# Fitting an antibody to a response regulator receiver protein

Our target is a response regulator receiver protein from Hymenobacter. The site is made mostly of loops, where arginines sit among prolines and acidic residues. The binder is an antibody Fv. Every structure and binding outcome here comes from a model, and none is measured.

Target sequence: MLLEDIVTPRLLTCAIIDDDEINRLTLQHCIGLTSSLHLIASLKGGVEGLNFFSLGRRVDVLFLDVEMPDLNGIEMIRLVPEPPEVIFTTAYESFGMEAYELNIADYLVKPFSYGRFQQAVQRAAERLHPALPVKLDLRQ

Starting design: VH: QVQLVQSGAEVKKPGASVKVSCKAFGYTFTNYNIHWVRQAPGQGLEWVGWIFPNSGGTNYAQKFQGRVTMTRDTSISTAYMELSRLRSDDTAVYYCARRLGNKYPLDIWGQGTMVTVSS VL: DIQMTQSPSSVSASVGDRVTIACRASESVYSSLNWYQQRPGKAPQLLIYAASYLASGVPSRFSGSGSGTDFTLTINSLQPEDFATYYCQQDQIDPYTFGGGTKLEIK

Predicted structure:
């Protein structure tokens, strides 16, 4: 493989918004295993999340819990100007249809495997930066 | 075609105000932030702030807080920047620029509006 | 505020030369670093975003690299249309901040 034809994958910044400490720790662990991600913030609710973005902070990928008591994830993301690529997390499969309407990257039903997590991250990455700038010569 | 068209050059005295317009063509105006960036003659670029046309929400650089007001009229796809209590060091070209979401920063720029502040 | 330090402030070069421009942030901006080209009397134009991705229509002789605090714009085989001023800019956090610019002049 001719390495000069490969664009080095970019490190993606991310944030977590989930009111459940166990869920936040699970996502932090998955992010820690994933060399393409860098965690910027781990936030406990929808109001804290909205305040984070209101201060002009940018992340590439947001792991966002749908079911939060103060401001649910769907309500919160509609209020964010220029939202990041969103991966919803939820205990309920029925939110899949709402995910299509919001044009989010992916939708993770808890509990999820690391493999499913990686797939969601890949989908978010492809939406941010399509692979078209990468030219691979695979004749090796 | 996607473009931003700004109002014409302005000459102002110190202490006055100026209001620059930026009209959007060829895209859904309410979906993307409009940023304002200025450039004094022979100098670099300086960020002023942004407006989100959907909500009217804004964020300003601290230097301009209290002197700048950004507004929009969604019915004519136009953003405005008003700068008050003008000083000679506010003499600059003022650009509006669209941010195409999280993915692309400032991809489309207006042509610029020269604002000259002189006594 | 994140300060952006750009070097050199000017470069004289010939058509066909390779030019490298450096940009340093006062704290990590991760990959949130953009490059703009500005020709005299014109608005800036986006050249590189997210440190290394070419904006639509930008020739492949332009490339960007770096992450964290240290970034580089490289122009391979300069063309006459490349003589302009180049600015780096971080968009990790408001306020957006720009480097001081690098003026690329024909030798």
């Amino acid at each position: 493989m001719l390495l000069e034809d490969i664009v080095t994958p970019r490190l993606l910044t991310c944030a977590i918004i989930d009111d459940d400490e166990i869920n936040r720790l699970t996502l932090q662990h998955c992010i820690g295993l994933t060399s393409s991600l860098h965690l910027i913030a781990s936030l406990k609710g929808g109001v804290e999340g909205l305040n984070f973005f209101s201060l002009g902070r940018r992340v590439d990928v947001l792991f966002l819990d749908v079911e939060m008591p103060d401001l649910n994830g769907i309500e919160m993301i509609r209020l964010v100007p220029e939202p990041p690529e969103v991966i919803f997390t939820t205990a309920y499969e029925s939110f899949g249809m709402e995910a299509y309407e919001l044009n989010i990257a992916d939708y993770l039903v808890k509990p999820f495997s690391y493999g499913r997590f990686q797939q969601a991250v890949q989908r978010a990455a492809e939406r941010l930066h399509p692979a078209l700038p990468v030219k691979l010569d695979l004749r090796q | 075609q996607v473009q931003l068209v700004q109002s014409g050059a302005e000459v102002k005295k110190p202490g006055a105000s100026v209001k620059v317009s930026c009209k959007a063509f060829g895209y859904t105006f309410t979906n993307y932030n409009i940023h304002w960036v200025r450039q004094a003659p022979g100098q670099g670029l300086e960020w002023v702030g942004w407006i989100f046309p959907n909500s009217g929400g804004t964020n300003y650089a601290q230097k301009f807080q209290g002197r700048v007001t950004m507004t929009r009229d969604t019915s004519i796809s136009t953003a405005y920047m008003e700068l008050s209590r003008l000083r000679s060091d506010d003499t600059a070209v003022y650009y509006c620029a669209r941010r195409l979401g999280n993915k692309y920063p400032l991809d489309i720029w207006g042509q610029g509006t020269m604002v000259t502040v002189s006594s | 505020d994140i300060q952006m330090t750009q070097s050199p402030s000017s470069v004289s070069a010939s058509v066909g030369d390779r030019v490298t421009i450096a940009c340093r942030a006062s704290e990590s901006v991760y990959s949130s670093l953009n490059w703009y080209q500005q020709r005299p009397g014109k608005a800036p134009q986006l050249l590189i975003y997210a440190a290394s991705y070419l904006a639509s229509g930008v020739p492949s002789r332009f490339s960007g690299s770096g992450s964290g605090t240290d970034f580089t714009l490289t122009i391979n085989s300069l063309q006459p249309e490349d003589f302009a001023t180049y600015y780096c800019q971080q968009d990790q956090i408001d306020p957006y901040t720009f480097g001081g610019g690098t003026k690329l002049e024909i030798k």

Numbering runs sequentially along each chain. Antibody residues carry the label VH or VL, and unlabelled residues are the target's.

At the start, VH faces P81, E82 and P84, while VL meets R10, H129, the G56–R58 loop and a patch formed by T13, H38 and I40. Each round makes substitutions in the template, the best design so far, and is judged against it.

## Around the target's E82 and R58 loops

We begin with VH R99→N/VL I93→R, which comes out behind in the prediction. VH R99, in CDR-H3, forms a salt bridge with E82, and VL I93, in CDR-L3, rests against R57. The variant cannot be placed reliably, but losing a charge pair and setting arginine beside arginine could both hurt.

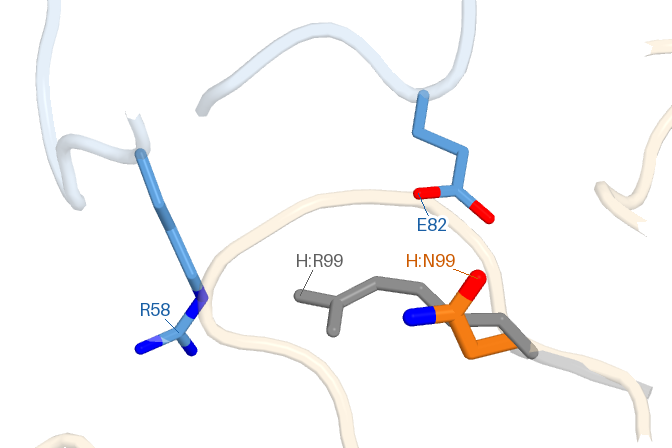
VH R99→N laid onto the template's pose near R58 and E82, with the old side chain gray, the new one orange and target residues blue. Here and below, any dashes link polar atoms that lie close in one sampled model; some don't hold up in repeat predictions, and the text doesn't count them.

Round two, VH F52→N/VL I93→L, is less likely to bind, by the model. The ring of VH F52, in CDR-H2, lies against P81, a nonpolar contact that asparagine would probably reproduce poorly. Leucine also changes the shape offered to R57, and no dependable structure separates the effects.

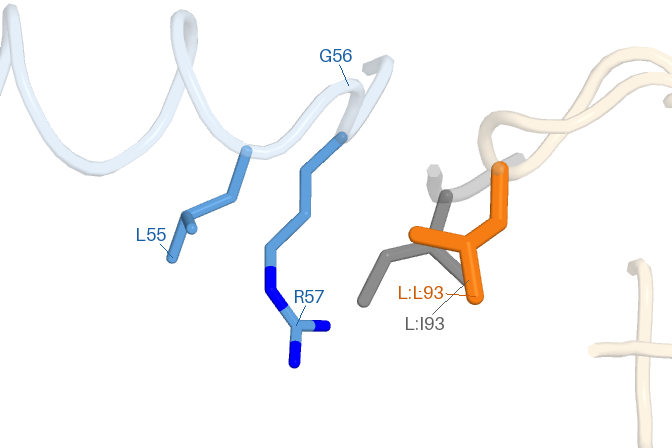
VL I93→L beside L55, G56 and R57.

With VH N102→D/VL Y53→N, the design falls behind in the prediction, and its placement is uncertain. VH N102, in CDR-H3, hydrogen-bonds to R58 and the V59 backbone. VL Y53, in CDR-L2, lies against R10, H129 and P133. Aspartate lacks the amide's hydrogen-bond donor, and asparagine lacks tyrosine's broad face, so either loss may matter.

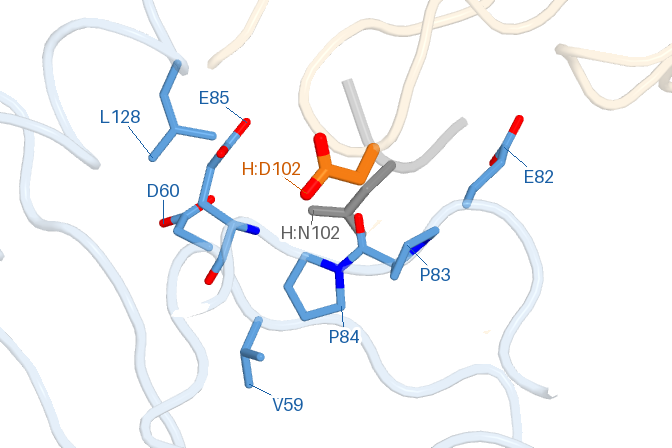
VH N102→D among V59, D60, E82 and P84.

Next comes VH F52→D/N102→H, which the model finds less likely to bind. We have no trustworthy pose, though a charge replaces the ring on P81 and a bulkier group replaces the amide near V59.

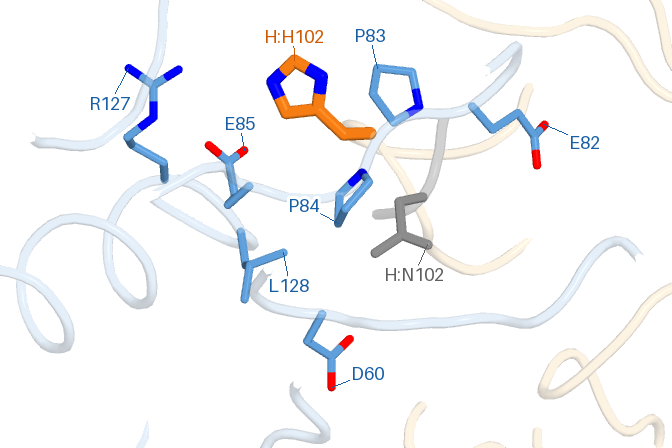
VH N102→H near D60, P83, P84 and L128.

In round five, VH N33→E/VL S32→T comes out behind in the prediction. VH N33, in CDR-H1, hydrogen-bonds to E82, whereas VL S32 only grazes R58. The model settles on no clear arrangement, so repulsion between the two glutamates is just an inference.

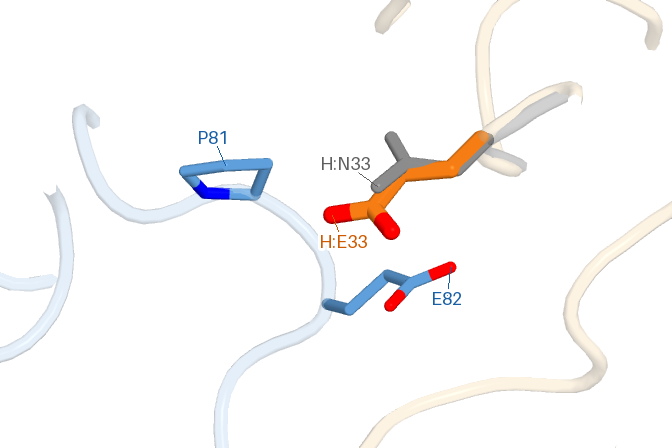
VH N33→E laid onto the template's pose beside P81 and E82.

## The target's R10 and the tip of CDR-H3

VL S31→D/Y96→L is more likely to bind, by the model. In CDR-L1, serine simply rests on R10, while aspartate forms a salt bridge with it, despite lying near the like-charged D60. VL L96 brushes R58, where tyrosine has no steady contact. The pose also shifts, bringing VH R99 against R58 and VH L100 against L132 and P133. The bridge is a plausible contributor, though it is not tested alone. Both substitutions enter the template.

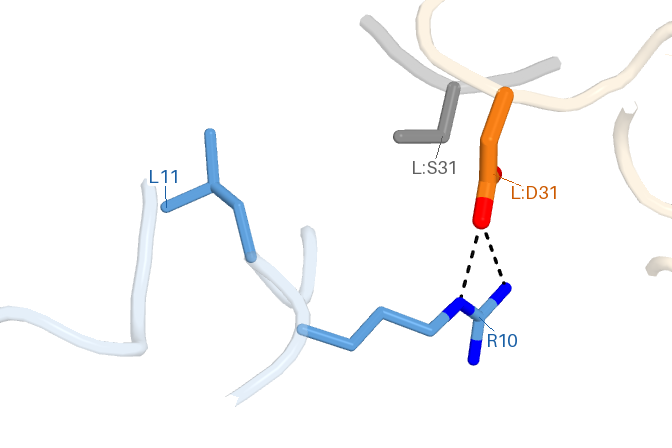
VL S31→D beside R10 and L11.

On that template, VH F52→Y/N102→H lands far behind in the prediction, without a reliable pose. Tyrosine adds a hydroxyl to the ring on P81. VH N102 now bonds to the V59 backbone while surrounded by R58, E82, P83 and P84, a space that histidine may fit badly.

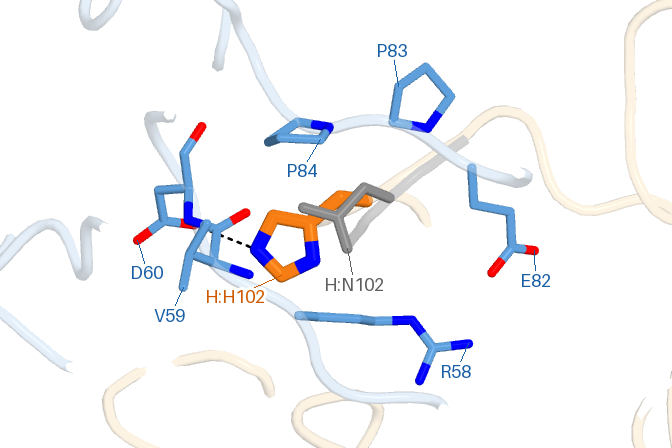
VH N102→H among R58, V59, E82, P83 and P84.

Round eight brings VH Y32→H/VL S52→D, and it comes out ahead in the prediction. Neither original residue touches the target steadily, nor does the new histidine. VL D52, however, gives R10 another salt bridge, this time from CDR-L2. Arginine's broad charged end can engage several carboxylates, which may outweigh the lost packing of VH L100 on L132 and VH N102 on R58. We carry both substitutions forward.

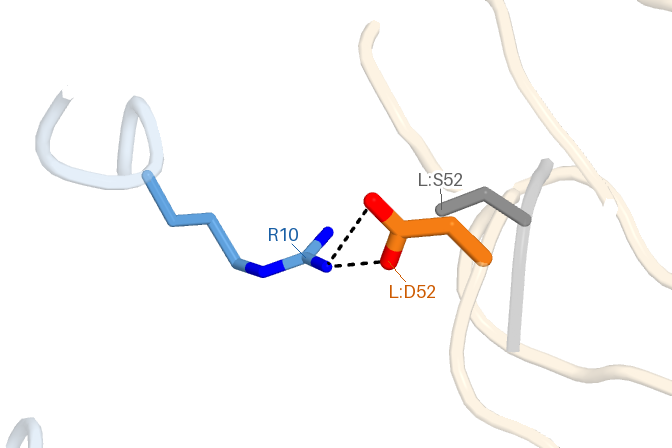
VL S52→D beside R10.

The model rates VH F52→D/N102→Y far less likely to bind and cannot place it with confidence. The ring on P81 is removed, and a large ring replaces the small amide that bonds to V59 beside P83 and P84. Lost packing and crowding are both possible.

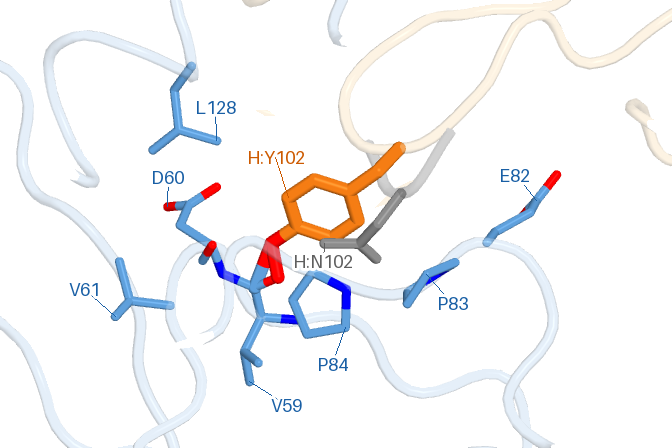
VH N102→Y among V59, D60, P83 and P84.

For VH N102→M/VL Y53→Q, the prediction puts the design far behind. Methionine cannot reproduce the amide's hydrogen bond to V59. Glutamine might keep tyrosine's current hydrogen bond to R10, but offers no ring to lay against R10 and H129. Without a dependable structure, this remains chemical reasoning.

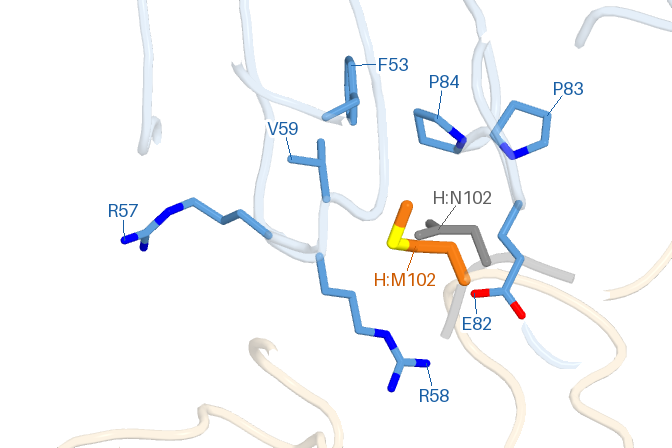
VH N102→M among R58, V59, P83 and P84.

## Charge pairs at D60, R58 and R10

Round eleven, VH K103→G/VL D94→T, is much less likely to bind, by the model. In the present template, VH K103 pairs with D60, and VL D94 pairs with R58 while its backbone bonds to that of G56. No convincing pose emerges, plausibly because both salt bridges are removed together.

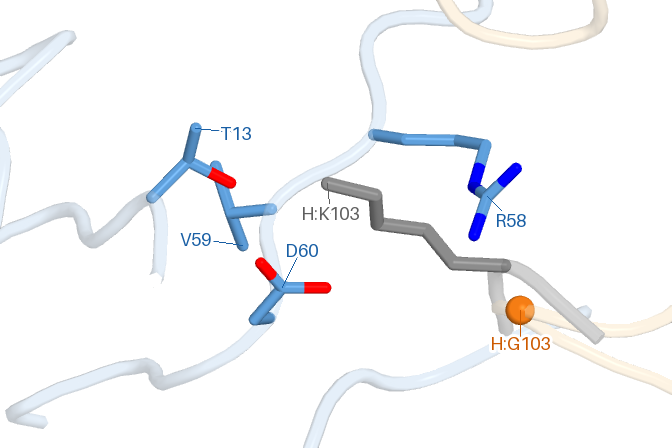
VH K103→G near T13, R58, V59 and D60.

Now take VL D31→R/Y53→N, which comes out behind in the prediction. Arginine still touches R10, but like charges now meet where there was a salt bridge. Asparagine hardly reaches R10, giving up tyrosine's hydrogen bond and packing. Both changes fit the idea that R10 favors acidic and aromatic neighbors.

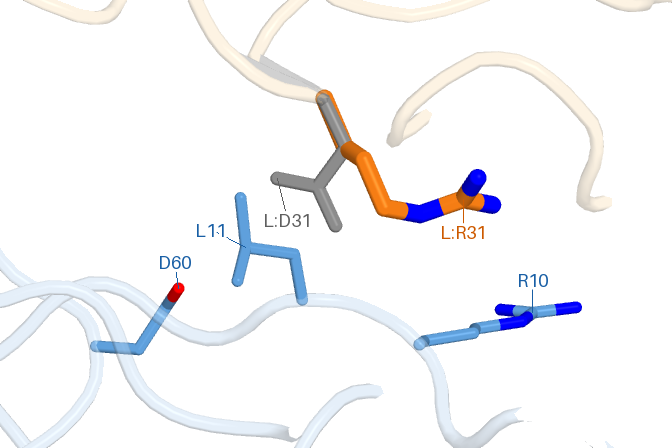
VL D31→R near R10, L11 and D60.

## CDR-H3 and the edges of the site

VH S55→T/P105→G is more likely to bind, by the model, and becomes the template. Neither serine nor threonine at VH 55 makes steady contact, and glycine gives up proline's packing on L132. Elsewhere, VH N33 now bonds to E82 through its backbone, and VH N102 leaves P83. These contacts do not explain the gain, although glycine might let CDR-H3 settle more easily.

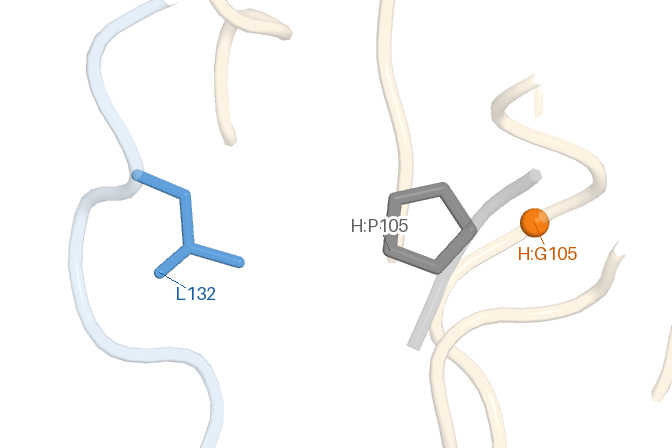
VH P105→G beside L132.

With VH G101→H/VL D94→Q, the design drops far behind in the prediction. Glutamine keeps the contacts with G56 but loses the salt bridge to R58. Histidine grazes L128, where glycine grazes E82. The pose shifts: VH N102 trades its V59 bond for bonds to R58 and E82, VH N33 loses its E82 bond, and VH R99 stops packing on R58. The lost charge, the altered loop or both could be responsible.

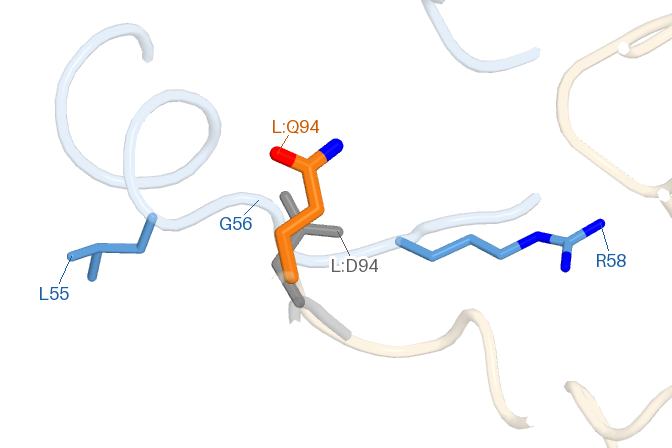
VL D94→Q near L55, G56 and R58.

In round fifteen, the model finds VH G101→R/K103→R less likely to bind. VH R101 only skims R127 and L128. VH R103 keeps lysine's bridge to D60 and adds a hydrogen bond to H129, but brings its charge close to R10. The shifted pose gains bonds to E82 and R78 while losing the backbone bond from VH N33. Repulsion from R10 may offset those gains.

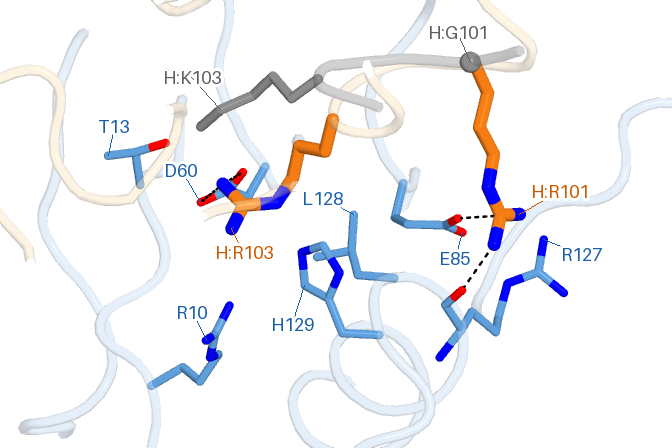
VH G101→R/K103→R near R10, D60, R127, L128 and H129.

VH F52→I/VL S56→I comes out behind in the prediction. VH I52 still touches P81, and VL I56 lies against V134 and K135, where serine only skims L132 to V134. VH N33 loses its backbone bond to E82. Perhaps extra contact at the rim cannot make up for changes around P81 and E82.

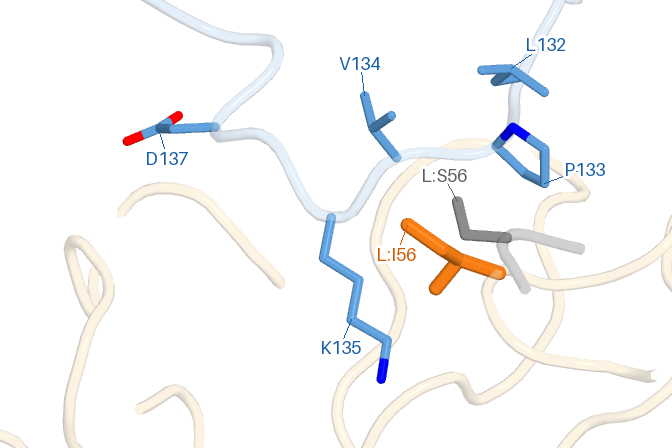
VL S56→I near L132, P133, V134 and K135.

Round seventeen, VH F52→Y/K103→R, is less likely to bind, by the model. Tyrosine keeps the P81 contact, and arginine keeps the D60 bridge but again approaches R10. VL Y53 gains a hydrogen bond to R10, while R58 loses its bridge to VL D94 and its packing with VH R99. The recurring like-charge contact suggests that lysine fits better, although arginine is never tested alone.

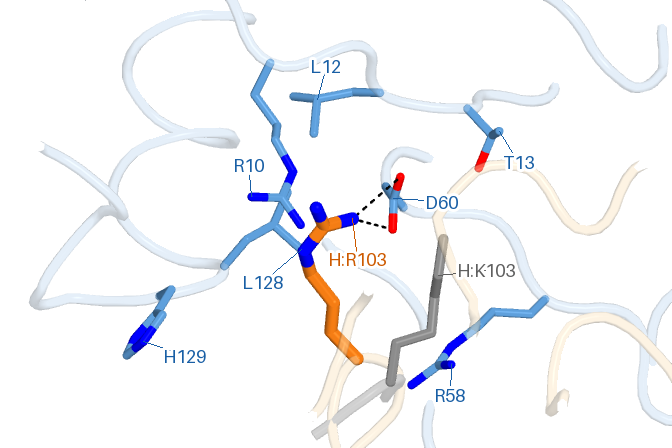
VH K103→R near R10, R58, D60 and L128.

## What this target wants

The best design is the template from round thirteen, carrying VH Y32→H/S55→T/P105→G and VL S31→D/S52→D/Y96→L. It comes out far ahead of the start in the prediction, with a confidently modelled interface.

Final design: VH: QVQLVQSGAEVKKPGASVKVSCKAFGYTFTNHNIHWVRQAPGQGLEWVGWIFPNTGGTNYAQKFQGRVTMTRDTSISTAYMELSRLRSDDTAVYYCARRLGNKYGLDIWGQGTMVTVSS VL: DIQMTQSPSSVSASVGDRVTIACRASESVYDSLNWYQQRPGKAPQLLIYAADYLASGVPSRFSGSGSGTDFTLTINSLQPEDFATYYCQQDQIDPLTFGGGTKLEIK

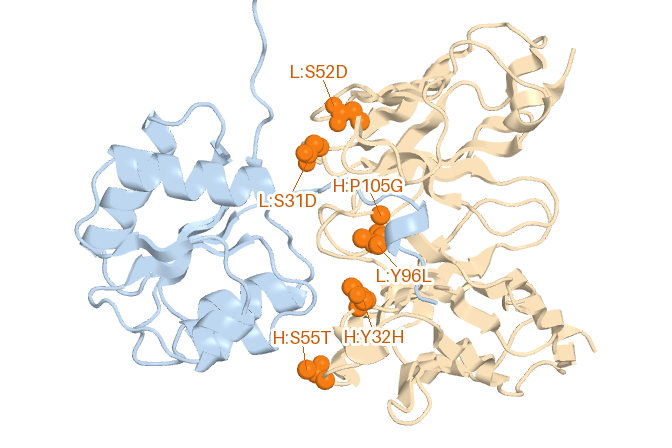
The whole final complex, with the target pale blue, the binder pale orange and side chains that differ from the start as orange spheres.

The predictions favor matched charges: aspartates at VL 31 and VL 52 for R10, aspartate at VL 94 for R58, and lysine at VH 103 for D60. They favor aromatic packing too, with VH F52 on P81 and VL Y53 on R10 and H129. VH W50 on P81, VH Y104 on H129, P130 and L132, and VL Y30 on T13, H38 and I40 also carry the interface, though they are never varied.

The favored design keeps VH N33 and VH R99 against E82, and VL I93 against R57. Its CDR-H3 has glycines at VH 101 and VH 105, and a small amide at VH 102 for the V59 backbone. Every variant replacing VH N102 or VH F52 falls behind.

Because substitutions come in pairs, these preferences are inferences. With that caution, the predictions argue against adding positive charge near R10, placing an acid beside E82, neutralizing the partners of R58 and D60, removing the contacting rings, or putting bulk at VH 101 or VH 102.